Designing a minibinder against a STAS domain-containing protein

The starting design is a helical minibinder of 76 residues, and it has no reliably predicted way of sitting on its target, a STAS domain-containing protein from Planctomycetota. Every structure and binding outcome here comes from computation, with nothing measured by experiment.

Target sequence: MRISHEDHGVTSLVALAGDFLEESCEVFKKTVSERFESGIRNIVLDMTGVAVIDSVGLESLLWVNDESTRNSGRFKMVGIGGNVSEALNVTRLVRRFDLEESVESAARSLR

Starting design: NKKKEKIEKIAKELEDIAQRLISEAPKLSSEKKDELNDQLDEKVDELEALFGDDIEVILKMLSIFFSAYQKIINSQ

Here is the predicted structure of the unmutated complex.
Amino acid sequence: MRISHEDHGVTSLVALAGDFLEESCEVFKKTVSERFESGIRNIVLDMTGVAVIDSVGLESLLWVNDESTRNSGRFKMVGIGGNVSEALNVTRLVRRFDLEESVESAARSLR
Amino acid sequence: NKKKEKIEKIAKELEDIAQRLISEAPKLSSEKKDELNDQLDEKVDELEALFGDDIEVILKMLSIFFSAYQKIINSQ
Repeated sequence: MRISHEDHGVTSLVALAGDFLEESCEVFKKTVSERFESGIRNIVLDMTGVAVIDSVGLESLLWVNDESTRNSGRFKMVGIGGNVSEALNVTRLVRRFDLEESVESAARSLR
Repeated sequence: NKKKEKIEKIAKELEDIAQRLISEAPKLSSEKKDELNDQLDEKVDELEALFGDDIEVILKMLSIFFSAYQKIINSQ
């Protein structure tokens, strides 16, 4: 899985491409932690390029959600569809996350 | 402790309902499937009412439901 980011003020737009599986989660958490250490408070996670997620990947999303709240920030996800959307629904996790239709919508909703 | 015991009891009830839904799905009417999903959601609501957003409880539910999800996609 490839990870990129683009920072705008205290918001980081983090984009993922590839499968969000256990072997990718350490690098994902490291990338997010580095954004927080740099002064970022809000994460907008673009998952458009993610077709598959496993349980460790879902745990990592829960972790980012908690870390963002602890840092007095917001965590938003965009690009949720297909198998990722199904995984979030069947695990009853969809209601724990703030889902937006687009990066632009997510950015507009942040302070 | 009593909190952990209560979590495990409700998690066992969730697991039993989820396993029923998986194993019986081909024979269940759409109405019965909806009923079982409503029971799952009621138990999730019960856990959240008792324990709020406790991360240990959330991770336990994830384990149960993701195991069920995997069985569904592997059976298709």

Each new design applies one or more swaps to the working design, the best one so far. Swaps always refer to binder residues.

1. Problem: L40F puts an aromatic ring in place of a leucine on the binder's second helix. With no settled pose, L40 has no known target partner. Is the swap predicted to hurt or help binding? Solution: It is predicted to hurt. The new design also lacks a dependable pose, so there are no contacts to explain the decline. L40 stays.

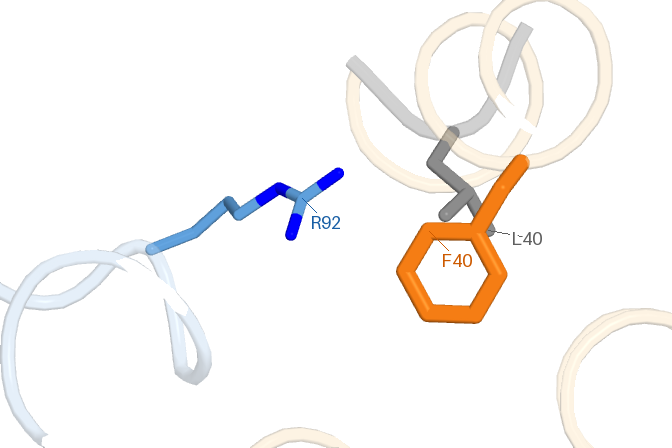
L40F near target R92, with the old side chain in gray, the new one in orange and the target in blue. Here and below, any dashes link polar atoms that lie close in one sampled model; the text follows the consensus of the predictions, so the two can differ.

2. Problem: V44Q replaces a small, branched hydrophobic residue on the second helix with a longer, polar one. V44 has no assignable contacts. If built, would this design be expected to beat the working design? Solution: Probably not; it is predicted to fall short. Glutamine offers hydrogen bonds, but no trustworthy placement emerges to show what it does. V44 stays.

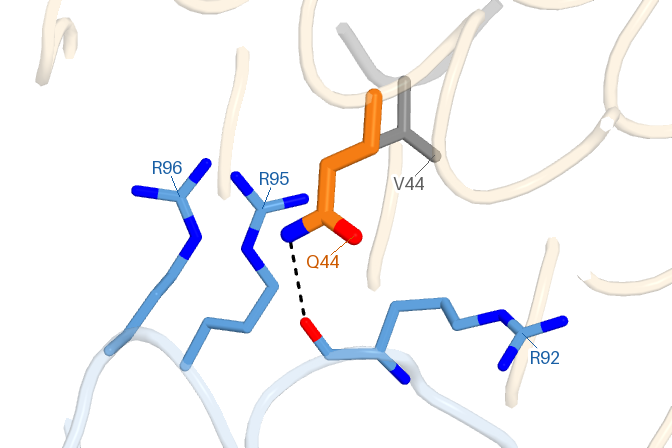
V44Q with target R92, R95 and R96.

3. Problem: D41Q/F66Q removes a negative charge from the second helix and an aromatic ring from the third, neither with an established partner. Does this design at least match the working design in predicted binding? Solution: No, it is predicted to fall short. The pose remains uncertain, and the effects of the two swaps cannot be separated. Both are dropped.

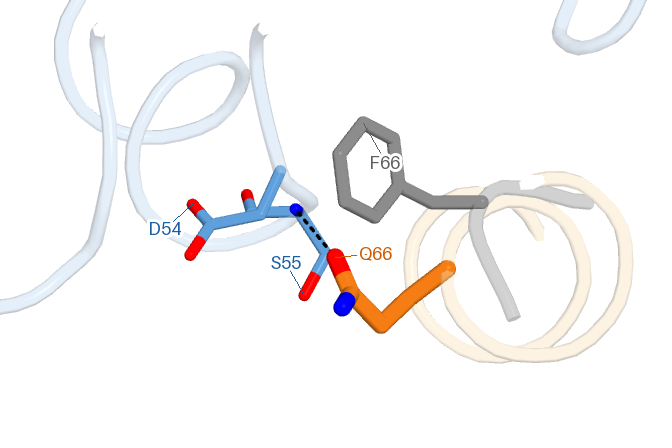
F66Q with target D54 and S55, the old binder overlaid on the new pose.

4. Problem: L62R/F65Y adds a positive charge and a hydroxyl group to the third helix, replacing hydrophobic residues whose contacts are unknown. Would the modelled binder hold the target more firmly? Solution: No, less firmly, by prediction. The binder still finds no definite seat, which leaves the cause open. The starting sequence remains the working design.

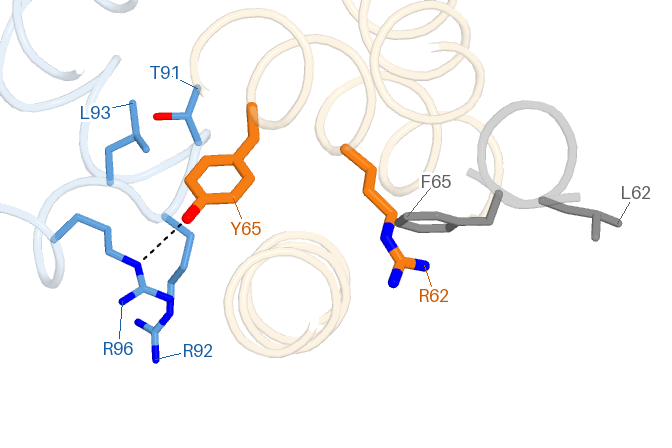
L62R/F65Y with target T91, R92, L93 and R96, the old binder overlaid on the new pose.

5. Problem: M61R/S63H puts arginine and histidine on the third helix, where the methionine and serine have no established contacts. Is this a weaker or stronger predicted partner for the target? Solution: Much stronger, the prediction says, and a well-defined pose appears. R61 hydrogen-bonds to the backbone of target R92, despite lying near the like charge of target R96, and H63 hydrogen-bonds to target E59. These directional bonds may fix the helix in place, though neither swap can be credited alone. Both enter the working design.

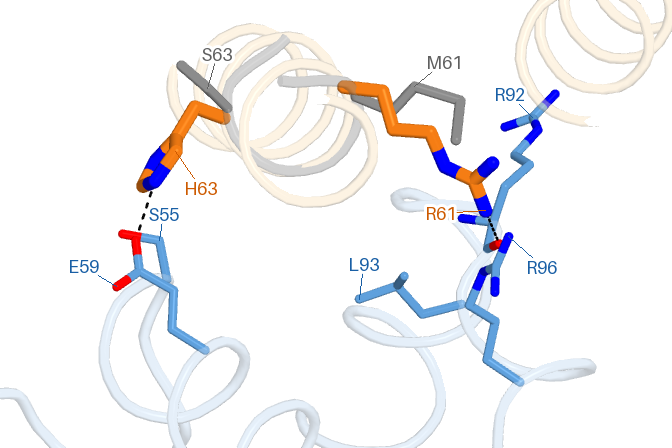
M61R/S63H with target S55, E59, R92, L93 and R96.

6. Problem: N37R/F65A changes a second-helix asparagine that hydrogen-bonds to target R92, and a third-helix phenylalanine that rests against target V90, T91 and R92. Does the pair hurt or help predicted binding? Solution: It is predicted to hurt badly, and the pose is no longer reliable. An arginine at 37 might repel target R92, while alanine gives up most of the hydrophobic surface at 65. Either could be responsible, and neither is kept.

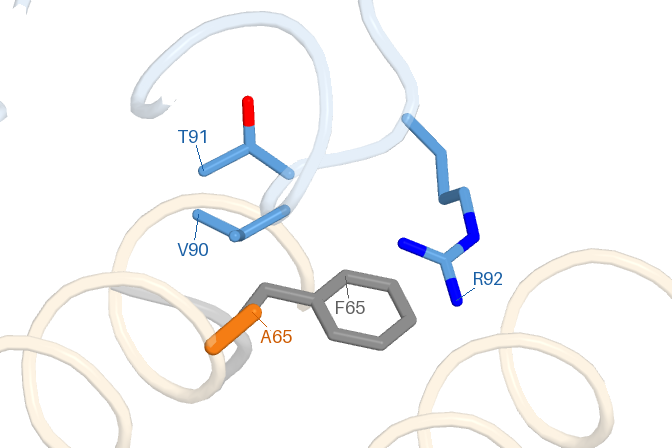
F65A with target V90, T91 and R92.

7. Problem: E48Y/F65E replaces a second-helix glutamate that forms salt bridges with target R95 and R96, along with the ring lying on target V90, T91 and R92. Would this design be expected to outdo the working design? Solution: Probably not; it is predicted to fall far short, with no stable placement. Tyrosine cannot pair charges with arginine, and glutamate probably suits the packing site at 65 poorly. Their shares of the loss are unknown, and both are dropped.

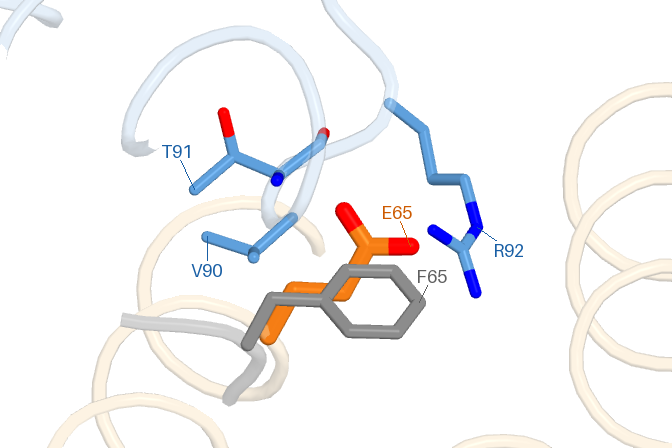
F65E with target V90, T91 and R92.

8. Problem: F66H exchanges one ring for another on the third helix, where F66 nestles against target D54, S55, L58 and T91. Does the design bind at least as well as the working design in the model? Solution: No, its predicted binding is far poorer, and the pose becomes uncertain. Histidine is smaller and more polar, so this patch seems to need a large hydrophobic face more than it needs a ring as such. F66 stays.

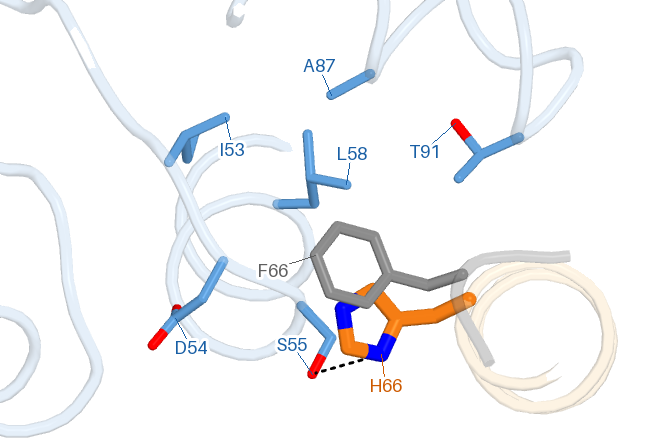
F66H with target I53, D54, S55, L58, A87 and T91.

9. Problem: E48I puts a hydrophobic side chain in place of the glutamate paired with target R95 and R96. Would the modelled grip be firmer? Solution: No, it is predicted to be less firm. I48 makes no lasting target contact. The salt bridge from binder D45 to target R95 also disappears, as does the packing of binder L40 on target R92, and binder R61 is no longer near target R96. The glutamate's charge probably helps organize this arginine-rich stretch, and E48 stays.

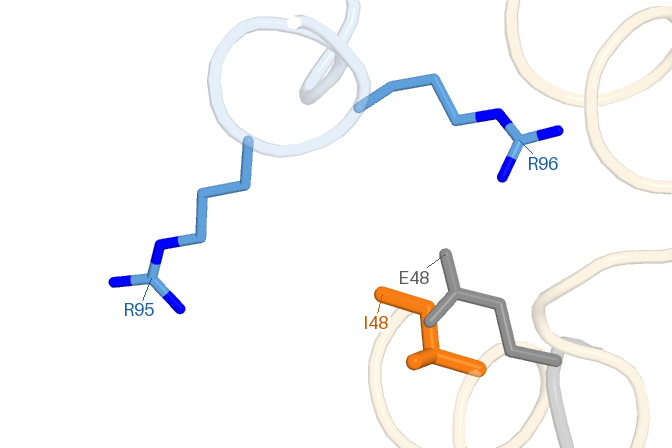
E48I with target R95 and R96.

10. Problem: D41W/E48D changes two acids on the second helix: D41 forms a salt bridge with target R92, and E48 with target R95 and R96. Is the result a weaker or stronger partner in the model? Solution: Much weaker, by prediction, and without a dependable pose. Tryptophan trades a charge for bulk, while aspartate keeps its charge but has a shorter reach. Either could disrupt the arginine pairings. Both are dropped.

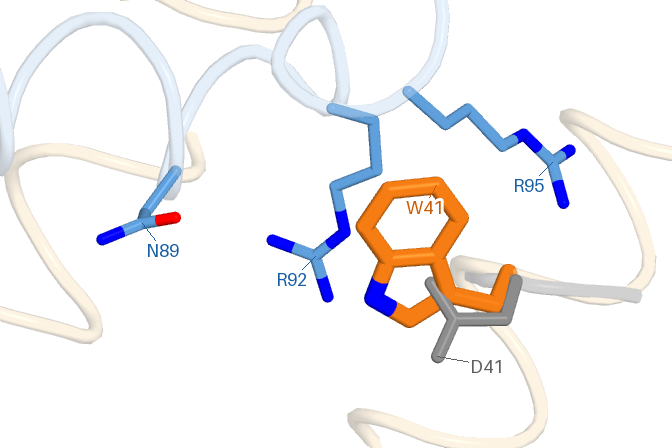
D41W with target N89, R92 and R95, the variant overlaid on the earlier design's pose.

11. Problem: F65L puts a smaller hydrophobic side chain where the ring meets target V90, T91 and R92. Does it hurt or help predicted binding? Solution: It is predicted to help. L65 sits against target T91 alone, so the gain does not come from touching more residues. Leucine may fit the space more comfortably while preserving hydrophobic packing. F65L joins the working design.

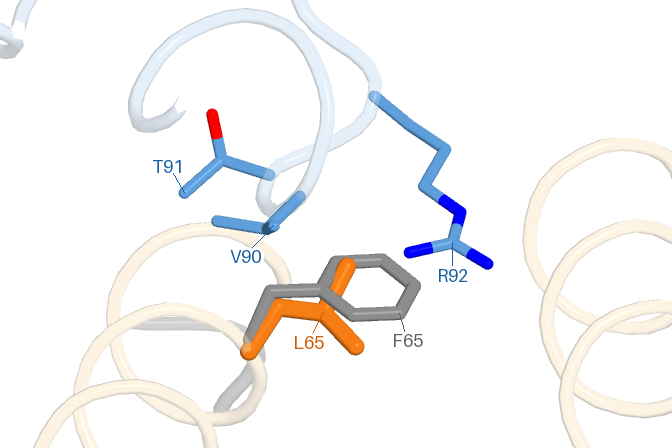
F65L with target V90, T91 and R92.

12. Problem: L65S replaces the leucine resting on target T91 with a small polar residue. If built, would this design be expected to beat the working design? Solution: Probably not; it is predicted to fall far short, and no reliable pose survives. Position 65 appears to need substantial hydrophobic bulk, which also fits the earlier paired designs carrying alanine or glutamate there. L65 stays.

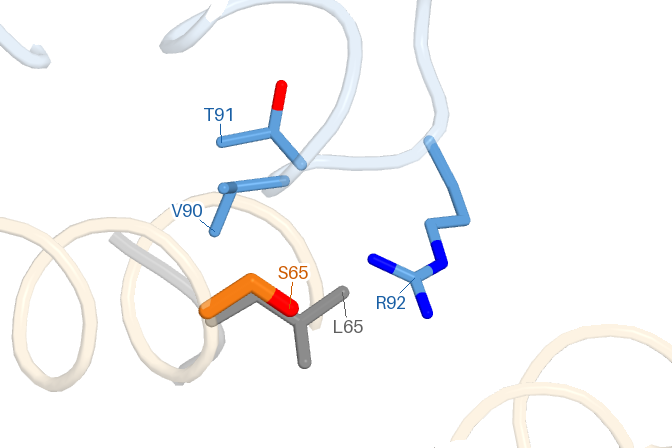
L65S with target V90, T91 and R92.

13. Problem: A11L enlarges a residue on the first helix that has no consistent contact with the target. Does this design at least equal the working design in predicted binding? Solution: Yes, and it is predicted to surpass it. L11 makes no lasting target contact either, but other contacts shift. Binder L62 gains target S55 and leaves target E59 and T91, while binder D53 loses its salt bridge with target R96. Leucine may adjust how the binder's helices pack together, though the contacts do not explain the gain. A11L is carried forward.

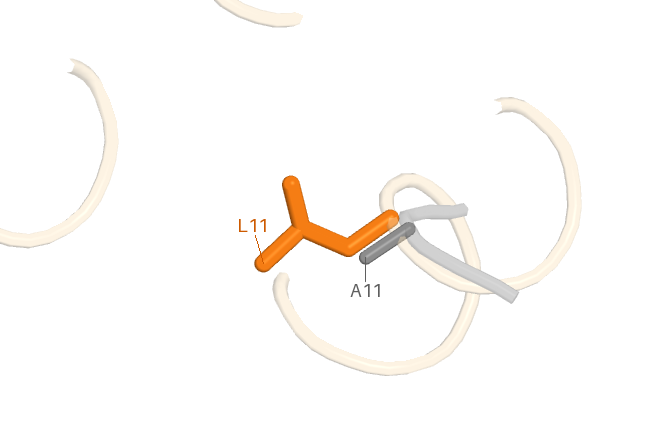
A11L, with no target residue close enough to be drawn.

14. Problem: I55T makes a third-helix residue smaller and more polar. I55 has no regular target partner. Would the modelled binder hold on more firmly? Solution: No, it is predicted to hold about as firmly as before. T55 only grazes target D66, which suggests that this position lies at the margin of the interface. The working design keeps I55.

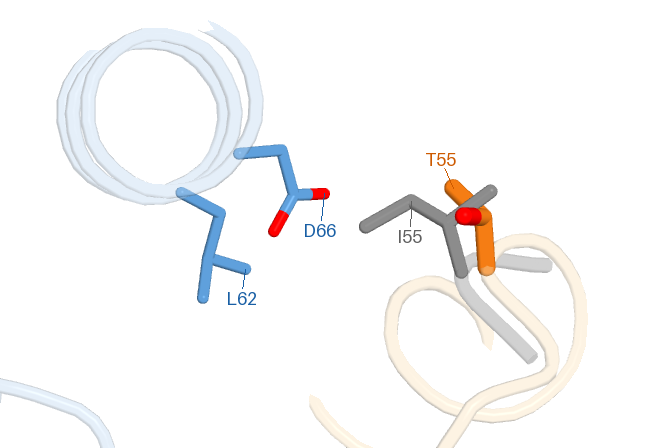
I55T with target L62 and D66.

15. Problem: L62I/H63N alters neighbors on the third helix. Binder L62 lies against target S55, L58 and L93, and H63 hydrogen-bonds to target E59. Is this a weaker or stronger predicted partner? Solution: Weaker, according to the prediction. I62 keeps those partners and adds target L62, and binder R61 gains a hydrogen bond to the backbone of target T91. N63, however, merely brushes target S55 and E59. The lost histidine bond may matter, but so may isoleucine's different shape. Neither swap is kept.

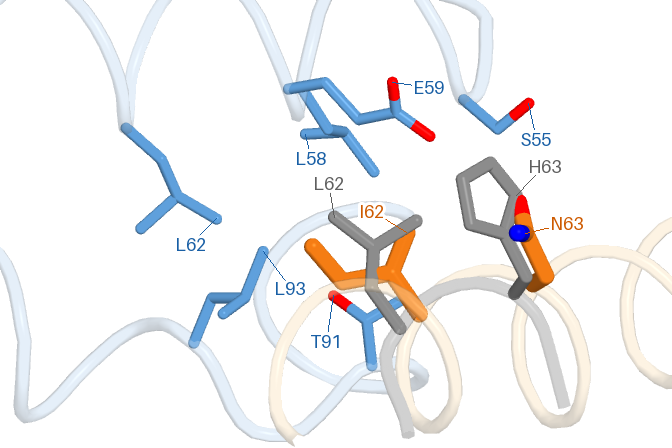
L62I/H63N with target S55, L58, E59, L62, T91 and L93.

16. Problem: V44A trims the second-helix valine that leans on target R92. Does it hurt or help predicted binding? Solution: It is predicted to hurt greatly. A44 still touches target R92, but binder N37 loses its hydrogen bonds to that arginine, and binder L40 no longer packs against it. Valine's bulk probably holds the long arginine side chain where the other residues can reach it. V44 stays.

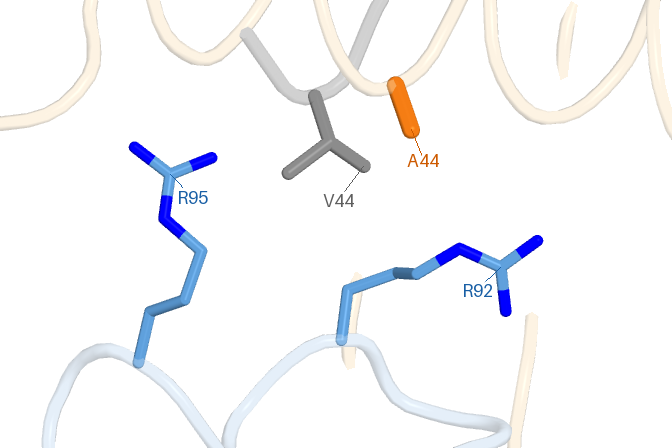
V44A with target R92 and R95.

17. Problem: F51I/L62I changes a second-helix phenylalanine with no persistent target contact, and the leucine seated on target S55, L58 and L93. Would this design be expected to beat the working design? Solution: Probably not; it is predicted to fall far short. I51 just skims target R96, I62 adds target L62 and T91 to its partners, and binder R61 again bonds to the backbone of target T91. These added contacts do not explain the loss. F51 may support the binder's fold, or isoleucine may fit poorly at 62, but neither swap is tested alone. Both are dropped.

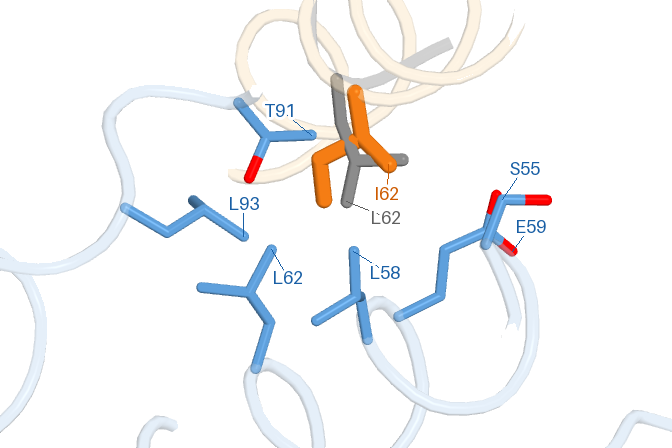
L62I with target S55, L58, E59, L62, T91 and L93.

18. Problem: D53N removes a negative charge from the loop between the second and third helices, where D53 currently has no steady partner on the target. Is predicted binding at least as good as the working design's? Solution: Yes, the two are predicted to be about even. N53 forms no lasting target contact either, so the charge seems dispensable in this pose. With no gain, D53 stays.

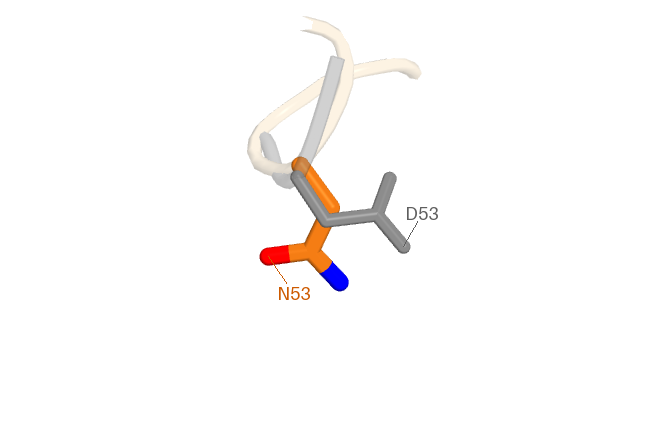
D53N, with no target residue near enough to be drawn.

19. Problem: V44D puts a negative charge in place of the valine that presses against target R92. Would the modelled binder hold the target more firmly? Solution: No, it is predicted to hold far less firmly. D44 touches target R92 without forming a salt bridge, and binder N37 and L40 lose their contacts with it, just as with alanine. The position seems to need valine's hydrophobic shape, a reading also consistent with the earlier glutamine result. V44 stays.

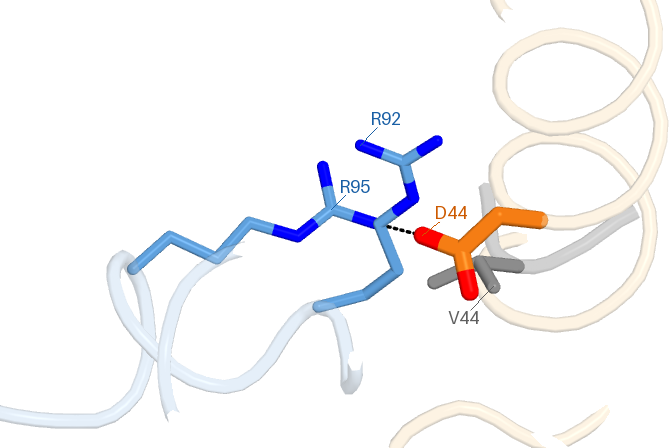
V44D with target R92 and R95.

The best design overall is design 13, which carries A11L/M61R/S63H/F65L. It has a confidently modelled interface and is predicted to bind far better than the starting design.

Final design: NKKKEKIEKILKELEDIAQRLISEAPKLSSEKKDELNDQLDEKVDELEALFGDDIEVILKRLHILFSAYQKIINSQ

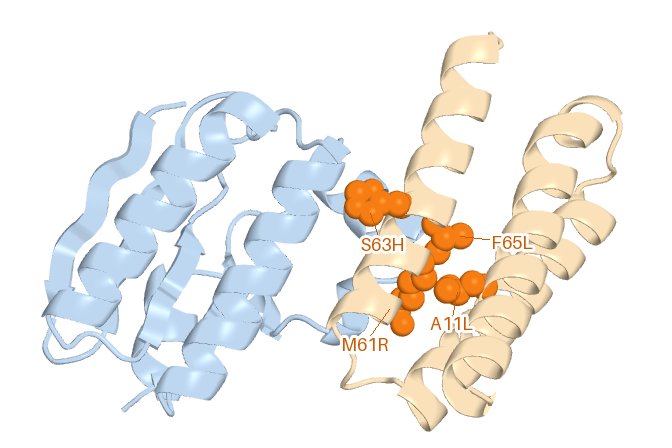
The final complex, with the target in pale blue, the binder in pale orange and the side chains that differ from the start as orange spheres.

Against this target, the predictions favor a binder that serves both an arginine-rich stretch and a neighboring, largely hydrophobic patch. The binder's second helix handles the arginines. Around target R92, N37 supplies hydrogen bonds, D41 a salt bridge, and L40 and V44 hydrophobic packing. The acids D45 and E48 pair with target R95 and R96 respectively, and the backbone of binder G52, in the loop, also bonds to target R96.

On the third helix, the predictions favor hydrophobic side chains of the appropriate shape: leucine at 62 against target S55, L58 and L93, leucine at 65 against target T91, and phenylalanine at 66 against target D54, S55, L58 and T91. The hydrogen-bonding residues R61 and H63, favored as a pair, reach the backbone of target R92 and target E59. Binder I58, L59 and Y69 extend the interface but are never varied. Away from the target, leucine is favored over alanine at binder position 11, while the swaps at 53 and 55 make little difference.

The predictions argue against a smaller or polar residue at binder position 44, losing the acid at 48, a small polar residue at 65 and histidine at 66. They also caution against judging a swap by its contacts alone, since designs that touch more of the target can still be predicted to bind less well.